The target is a DUF4258 domain-containing protein from Haploplasma axanthum: MTLDECIGNIKEYDLIYILRDKNEMVWRKYALLDDDRDEIIRGLSHGDYCYGPELNYDSNKGEVWIFKKYISKYNYEFYIKITMKDDKRKCIVISLH

The starting binder is an antibody Fv, its heavy (HC) and light (LC) chains each numbered sequentially: VH: EVQLQQSGPVLVKPGASVKISCKASGYTFTDYYMHWVRQSNGKSLEWIGRIYPKYSLTSYKHNFKDKASLTVDKSSSTAYMELHSLTSEDSAVYYCARLPYLYWGQGTTLTVSS VL: QAVVTQESALTTSPGETVTLTCRSSTGPLDDDDAVNWVQEKPDHLFTGLIAGTTNRVPGVPARFSGSLIGDKAALTITGAQTEDEAIYFCALLTKSSIVFGGGTKLTVL

The target's site includes helical Leu3, Asp4, Lys22 and His46, a loop running from Tyr49 through Leu55, and strand residues such as Ile66, Lys68 and Tyr79. All structures and binding outcomes here are computed, not measured. Each round changes the reference, the best design so far. Binder residues are marked HC or LC; unmarked ones belong to the target.

Q: What does changing LC Thr54 to Arg in CDR-L2 do?

A: Predicted affinity decreases sharply. The threonine rests against Tyr57, and a long, charged arginine may fit poorly there, but the variant has no reliable pose to confirm this.

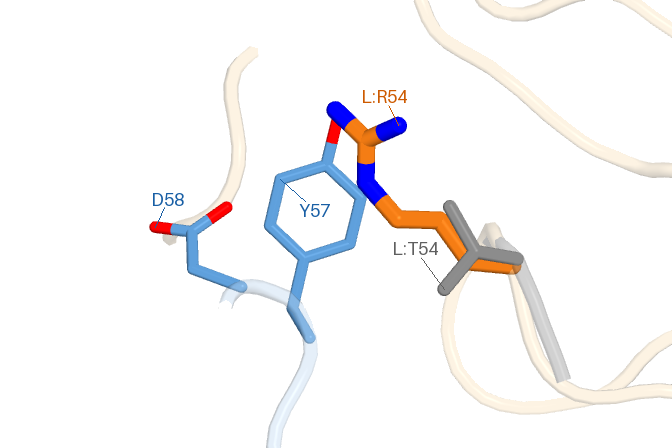
LC Thr54 to Arg, overlaid on the reference pose near Tyr57 and Asp58, with the old side chain gray, the new orange and the target blue. In every panel, a dashed line is a polar contact in that particular model; a bond that most other predictions lack is treated as absent in the text.

Q: How about HC Tyr33 to Trp in CDR-H1 with HC Leu99 to Asn in CDR-H3?

A: The pair ranks better and becomes the reference. Tryptophan keeps the Tyr49 contact and lies against His46, giving up Leu3 and a hydrogen bond to the His46 backbone. Where leucine only grazes Cys50, asparagine hydrogen-bonds to its backbone. Elsewhere, HC Tyr101 meets Leu55, while some LC contacts with Glu54 and Tyr57 disappear. Either the broader ring or the polar amide could explain the gain.

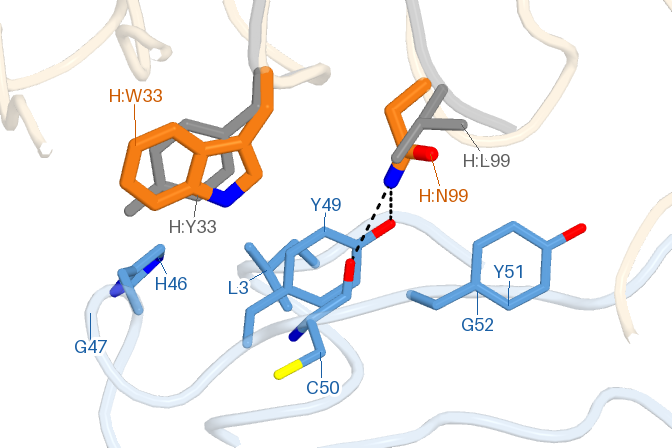
HC Tyr33 to Trp and HC Leu99 to Asn, with Leu3, His46, Tyr49 and Cys50.

Q: What follows from HC Tyr52 to Trp in CDR-H2 and LC Asp31 to Gly in CDR-L1?

A: This ranks far worse, and its placement is uncertain. Tryptophan may crowd the tyrosine's spot against Leu3 and His46, while glycine cannot keep the aspartate's salt bridges to Arg20 and Lys22.

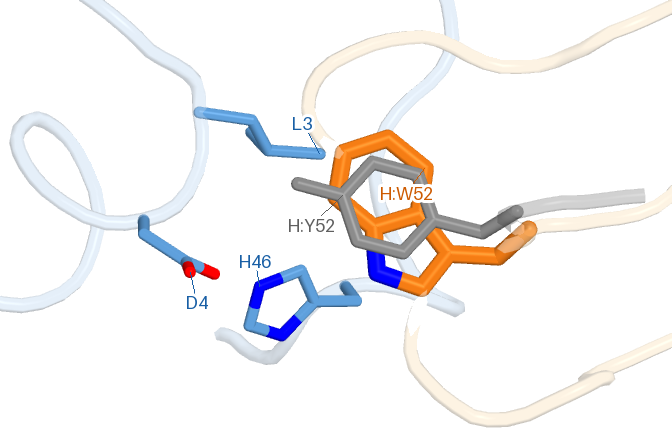
HC Tyr52 to Trp, overlaid on the reference pose beside Leu3, Asp4 and His46.

Q: And HC Tyr101 to Leu in CDR-H3, with LC Asp33 to Gly in CDR-L1?

A: Predicted affinity decreases greatly, with no dependable pose. The tyrosine leans on Leu55, whereas the aspartate only brushes Tyr79. Losing the ring may matter, or glycine may loosen its loop.

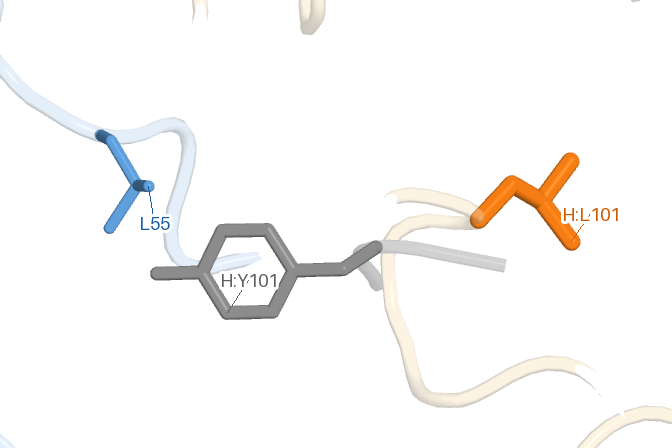
HC Tyr101 to Leu, near Leu55.

Q: What if HC Tyr55 in CDR-H2 and LC Asp33 both become Glu?

A: The design ranks far worse and cannot be placed reliably. The tyrosine hydrogen-bonds to Asp4 and lies against both it and His46, so glutamate would probably set acid beside acid. The effect of lengthening the LC side chain near Tyr79 is unclear.

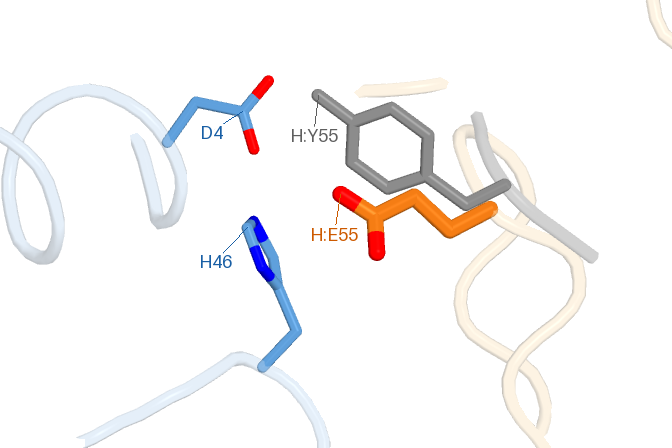
HC Tyr55 to Glu, with Asp4 and His46.

Q: How does HC Tyr52 to Leu fare alongside LC Lys95 to Glu in CDR-L3?

A: It ranks far worse, leaving the new contacts unknown. Leucine removes the ring that meets Leu3 and His46. The lysine only skims Lys68 and Glu77, though reversing its charge could repel the latter.

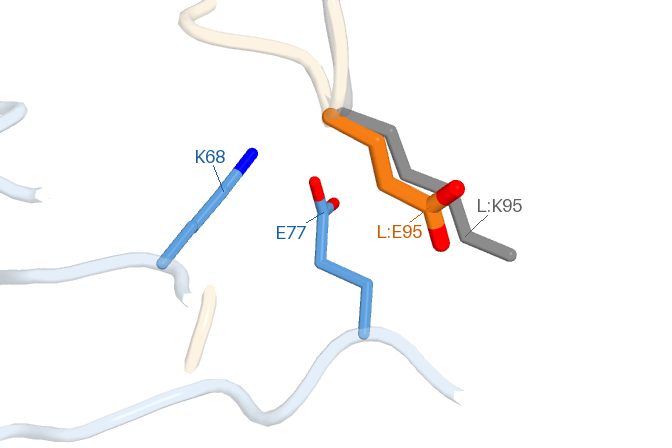
LC Lys95 to Glu, overlaid on the reference pose near Lys68 and Glu77.

Q: What about HC Tyr101 to Ile with LC Asp30 to Ala in CDR-L1?

A: Predicted affinity decreases. Neither replacement holds a steady contact, so the tyrosine's packing with Leu55 and the aspartate's salt bridge to Lys22 both go. Neighboring LC aspartates also lose polar bonds to Arg20, Ser95 and His97, which a new contact between HC Asn99 and Tyr49 apparently cannot offset.

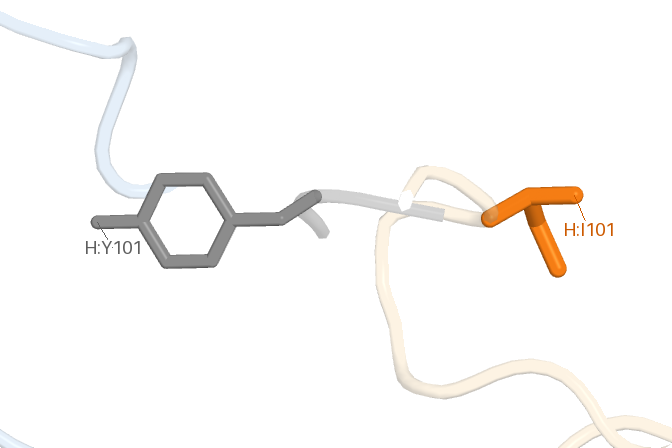
HC Tyr101 to Ile, with the old binder overlaid on the new pose.

Q: What happens with LC Asp32 to Phe in CDR-L1?

A: Alone, it ranks far worse. The aspartate forms salt bridges with Arg20 and Lys22 and hydrogen-bonds to Ser95 and His97. No trustworthy pose emerges, but a nonpolar ring is a likely mismatch for this basic, polar patch.

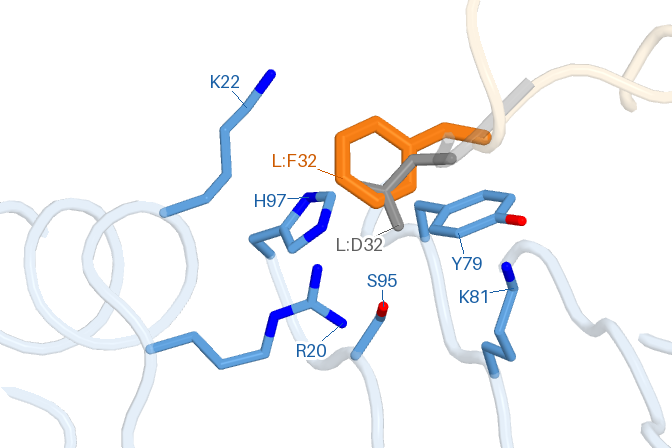
LC Asp32 to Phe, among Arg20, Lys22, Tyr79, Lys81, Ser95 and His97.

Q: And HC Lys54 to Ile in CDR-H2, with LC Asp31 to Ala?

A: There is a large decrease in predicted affinity, and the pose is uncertain. Both changes remove salt-bridging groups: the lysine pairs with Asp4, the aspartate with Arg20 and Lys22. Either loss could be responsible.

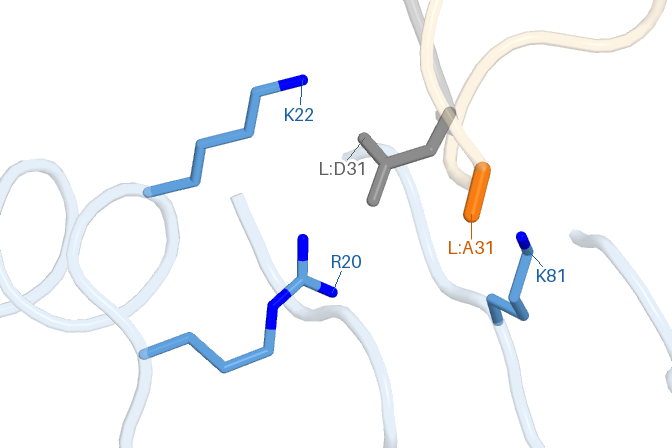
LC Asp31 to Ala, with Arg20, Lys22 and Lys81.

Q: What comes of HC Tyr55 to Val plus LC Pro58 to Ser in CDR-L2?

A: The result ranks far worse, without a convincing pose. Valine cannot supply the tyrosine's hydrogen bond to Asp4. Serine replaces a rigid proline that sits against Leu55, possibly weakening that nonpolar contact.

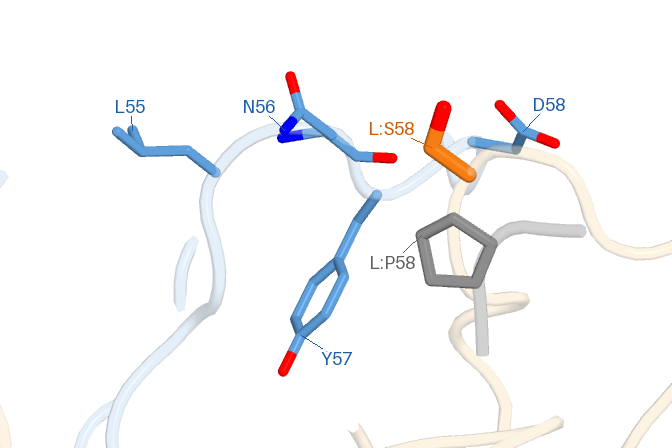
LC Pro58 to Ser, beside Leu55, Asn56, Tyr57 and Asp58.

Q: How does HC Tyr55 to Glu do with LC Arg56 to Ile in CDR-L2?

A: Predicted affinity decreases steeply. The glutamate sits close to Asp4, replacing the tyrosine's hydrogen bond and packing with like charges. Isoleucine keeps the arginine's contact with Tyr57 and adds a hydrogen bond through its own backbone, while HC Tyr52 bonds to Asp4. The glutamate therefore seems the likelier cause.

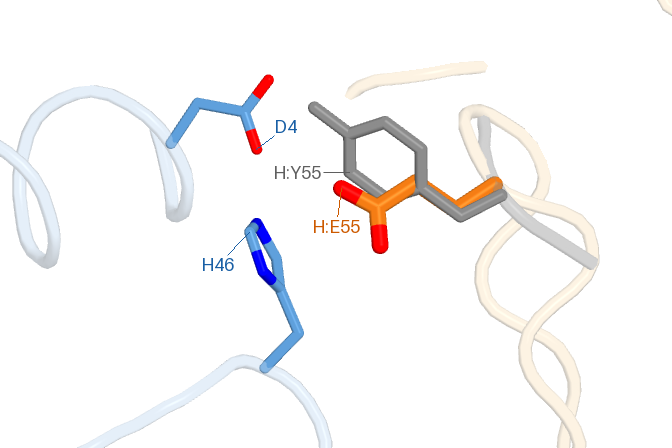
HC Tyr55 to Glu, near Asp4 and His46.

Q: What about HC Arg50 to Lys in CDR-H2 and LC Thr94 to Trp in CDR-L3?

A: Together they rank far worse, with no reliable placement. Lysine retains the charge but may miss arginine's hydrogen bond to the Tyr49 backbone. Tryptophan adds considerable bulk where threonine just reaches Lys68.

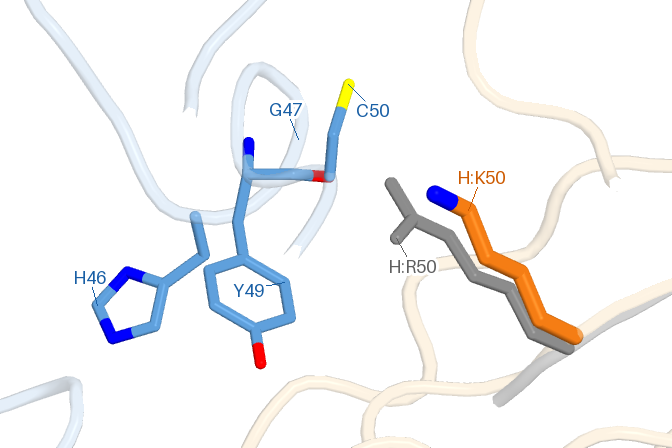
HC Arg50 to Lys, overlaid on the reference pose by His46, Gly47, Tyr49 and Cys50.

Q: What does LC Ala34 to Val in CDR-L1 do?

A: Predicted affinity increases, and the change is carried forward. Alanine scarcely reaches Ile66, whereas valine nestles against both Ile66 and Tyr51. Its extra methyl groups plausibly fill a small hydrophobic gap, outweighing a lost hydrogen bond between LC Asp32 and Ser95.

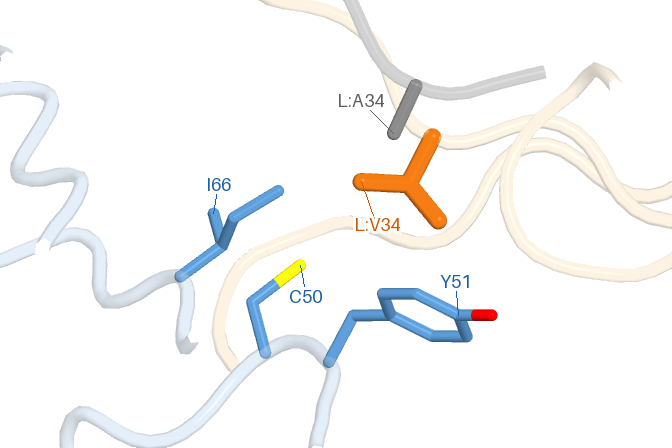
LC Ala34 to Val, with Cys50, Tyr51 and Ile66.

Q: And HC Leu102 to Phe in CDR-H3, with LC Ser96 to Pro in CDR-L3?

A: This ranks better, so both join the reference. Their own contacts do not explain it: serine only brushes Gly47, and the leucine and both replacements lack steady target contacts. The effect may come through loop shape, since LC Lys95 now meets Asp48 and Cys50, and HC Asn99 recovers its bond to the Cys50 backbone, although LC Asn55 stops packing against Leu55.

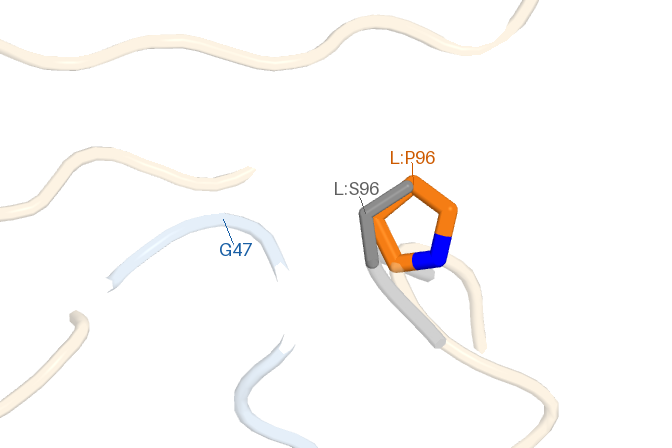
LC Ser96 to Pro, near Gly47.

Q: How does LC Leu93 to Thr in CDR-L3 fare?

A: It ranks worse. Threonine settles against Cys50, where leucine only grazes Cys50 and Lys68, so the contacts do not account for the decline. Leucine may help support the antibody's own loops.

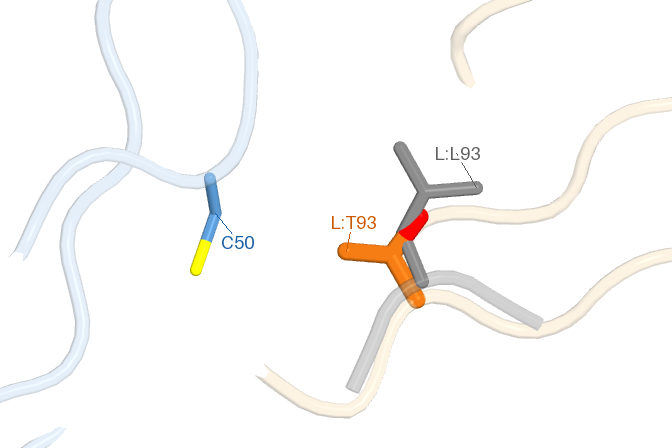
LC Leu93 to Thr, beside Cys50.

Q: What follows from HC Asn99 to Leu with LC Thr94 to Glu?

A: Predicted affinity decreases. Restoring leucine trades the hydrogen bond to the Cys50 backbone for packing against Tyr51, and glutamate, like threonine, hardly reaches Lys68. Elsewhere, HC Tyr101 bonds to Tyr51 and LC Asp31 to Arg20, while LC Ala51 loses Tyr51. This suggests that the asparagine is useful, without isolating it.

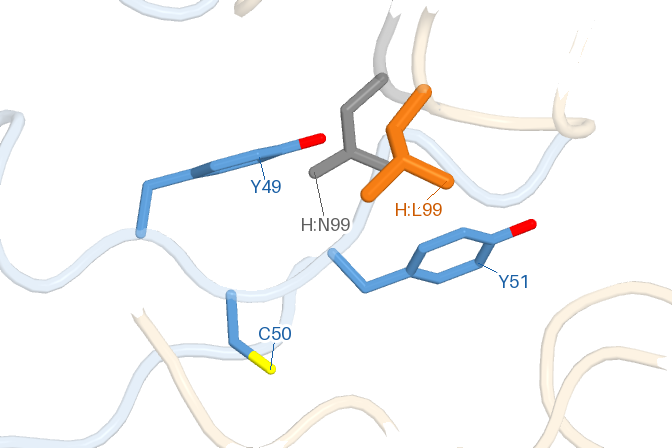
HC Asn99 to Leu, with Tyr49, Cys50 and Tyr51.

Q: What happens with HC Tyr55 to Asn and HC Tyr101 to Phe?

A: The pair ranks far worse. Asparagine loses Asp4 and only skims His46. Phenylalanine, lacking a hydroxyl, keeps neither the hydrogen bond to the Leu55 backbone nor the packing with Glu54 and Leu55. Other HC bonds shift from the Gly47 and Cys50 backbones to Asp4 and Tyr49, suggesting a wider rearrangement.

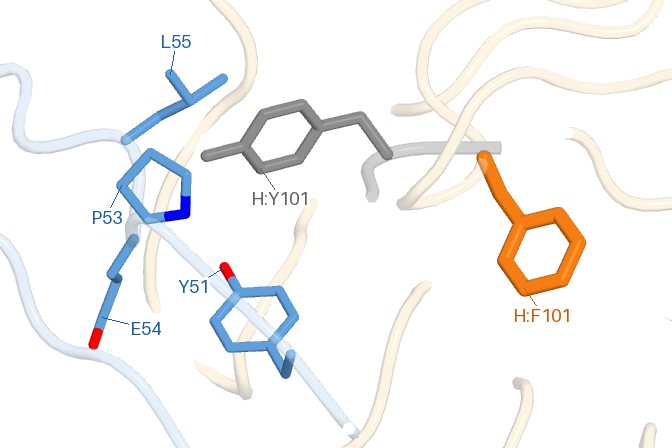
HC Tyr101 to Phe, with Tyr51, Pro53, Glu54 and Leu55.

The best design comes from round 14 and ranks far better than the start. It carries HC Tyr33 to Trp, HC Leu99 to Asn, HC Leu102 to Phe, LC Ala34 to Val and LC Ser96 to Pro.

Its sequence is: VH: EVQLQQSGPVLVKPGASVKISCKASGYTFTDYWMHWVRQSNGKSLEWIGRIYPKYSLTSYKHNFKDKASLTVDKSSSTAYMELHSLTSEDSAVYYCARNPYFYWGQGTTLTVSS VL: QAVVTQESALTTSPGETVTLTCRSSTGPLDDDDVVNWVQEKPDHLFTGLIAGTTNRVPGVPARFSGSLIGDKAALTITGAQTEDEAIYFCALLTKPSIVFGGGTKLTVL

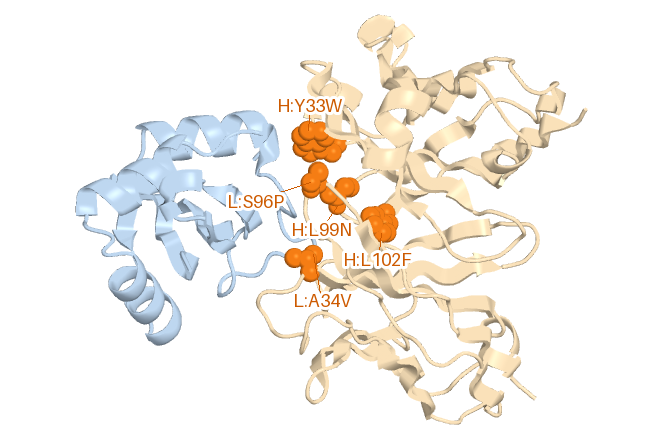
The final complex, with the target pale blue, the binder pale orange and side chains that differ from the start as orange spheres.

The predictions favor aromatic side chains around Leu3, His46 and Tyr49, supplied by HC Trp33, HC Tyr52 and HC Tyr55, with a hydroxyl and the positive HC Lys54 facing Asp4. Along the backbone from Gly47 to Leu55, they favor hydrogen-bonding partners: HC Arg50, HC Asn99 and HC Tyr101. On the light chain, they favor aspartates in CDR-L1 near Lys22, especially LC Asp32, and a compact hydrophobic LC Val34 against Tyr51 and Ile66.

They disfavor an acid beside Asp4, stripping charge from CDR-L1, replacing the contacting HC tyrosines in CDR-H2 and CDR-H3, and introducing LC Arg54 or LC Thr93. Only LC positions 32, 34, 54 and 93 are tested alone, so the other preferences are inferred from paired changes and modelled contacts.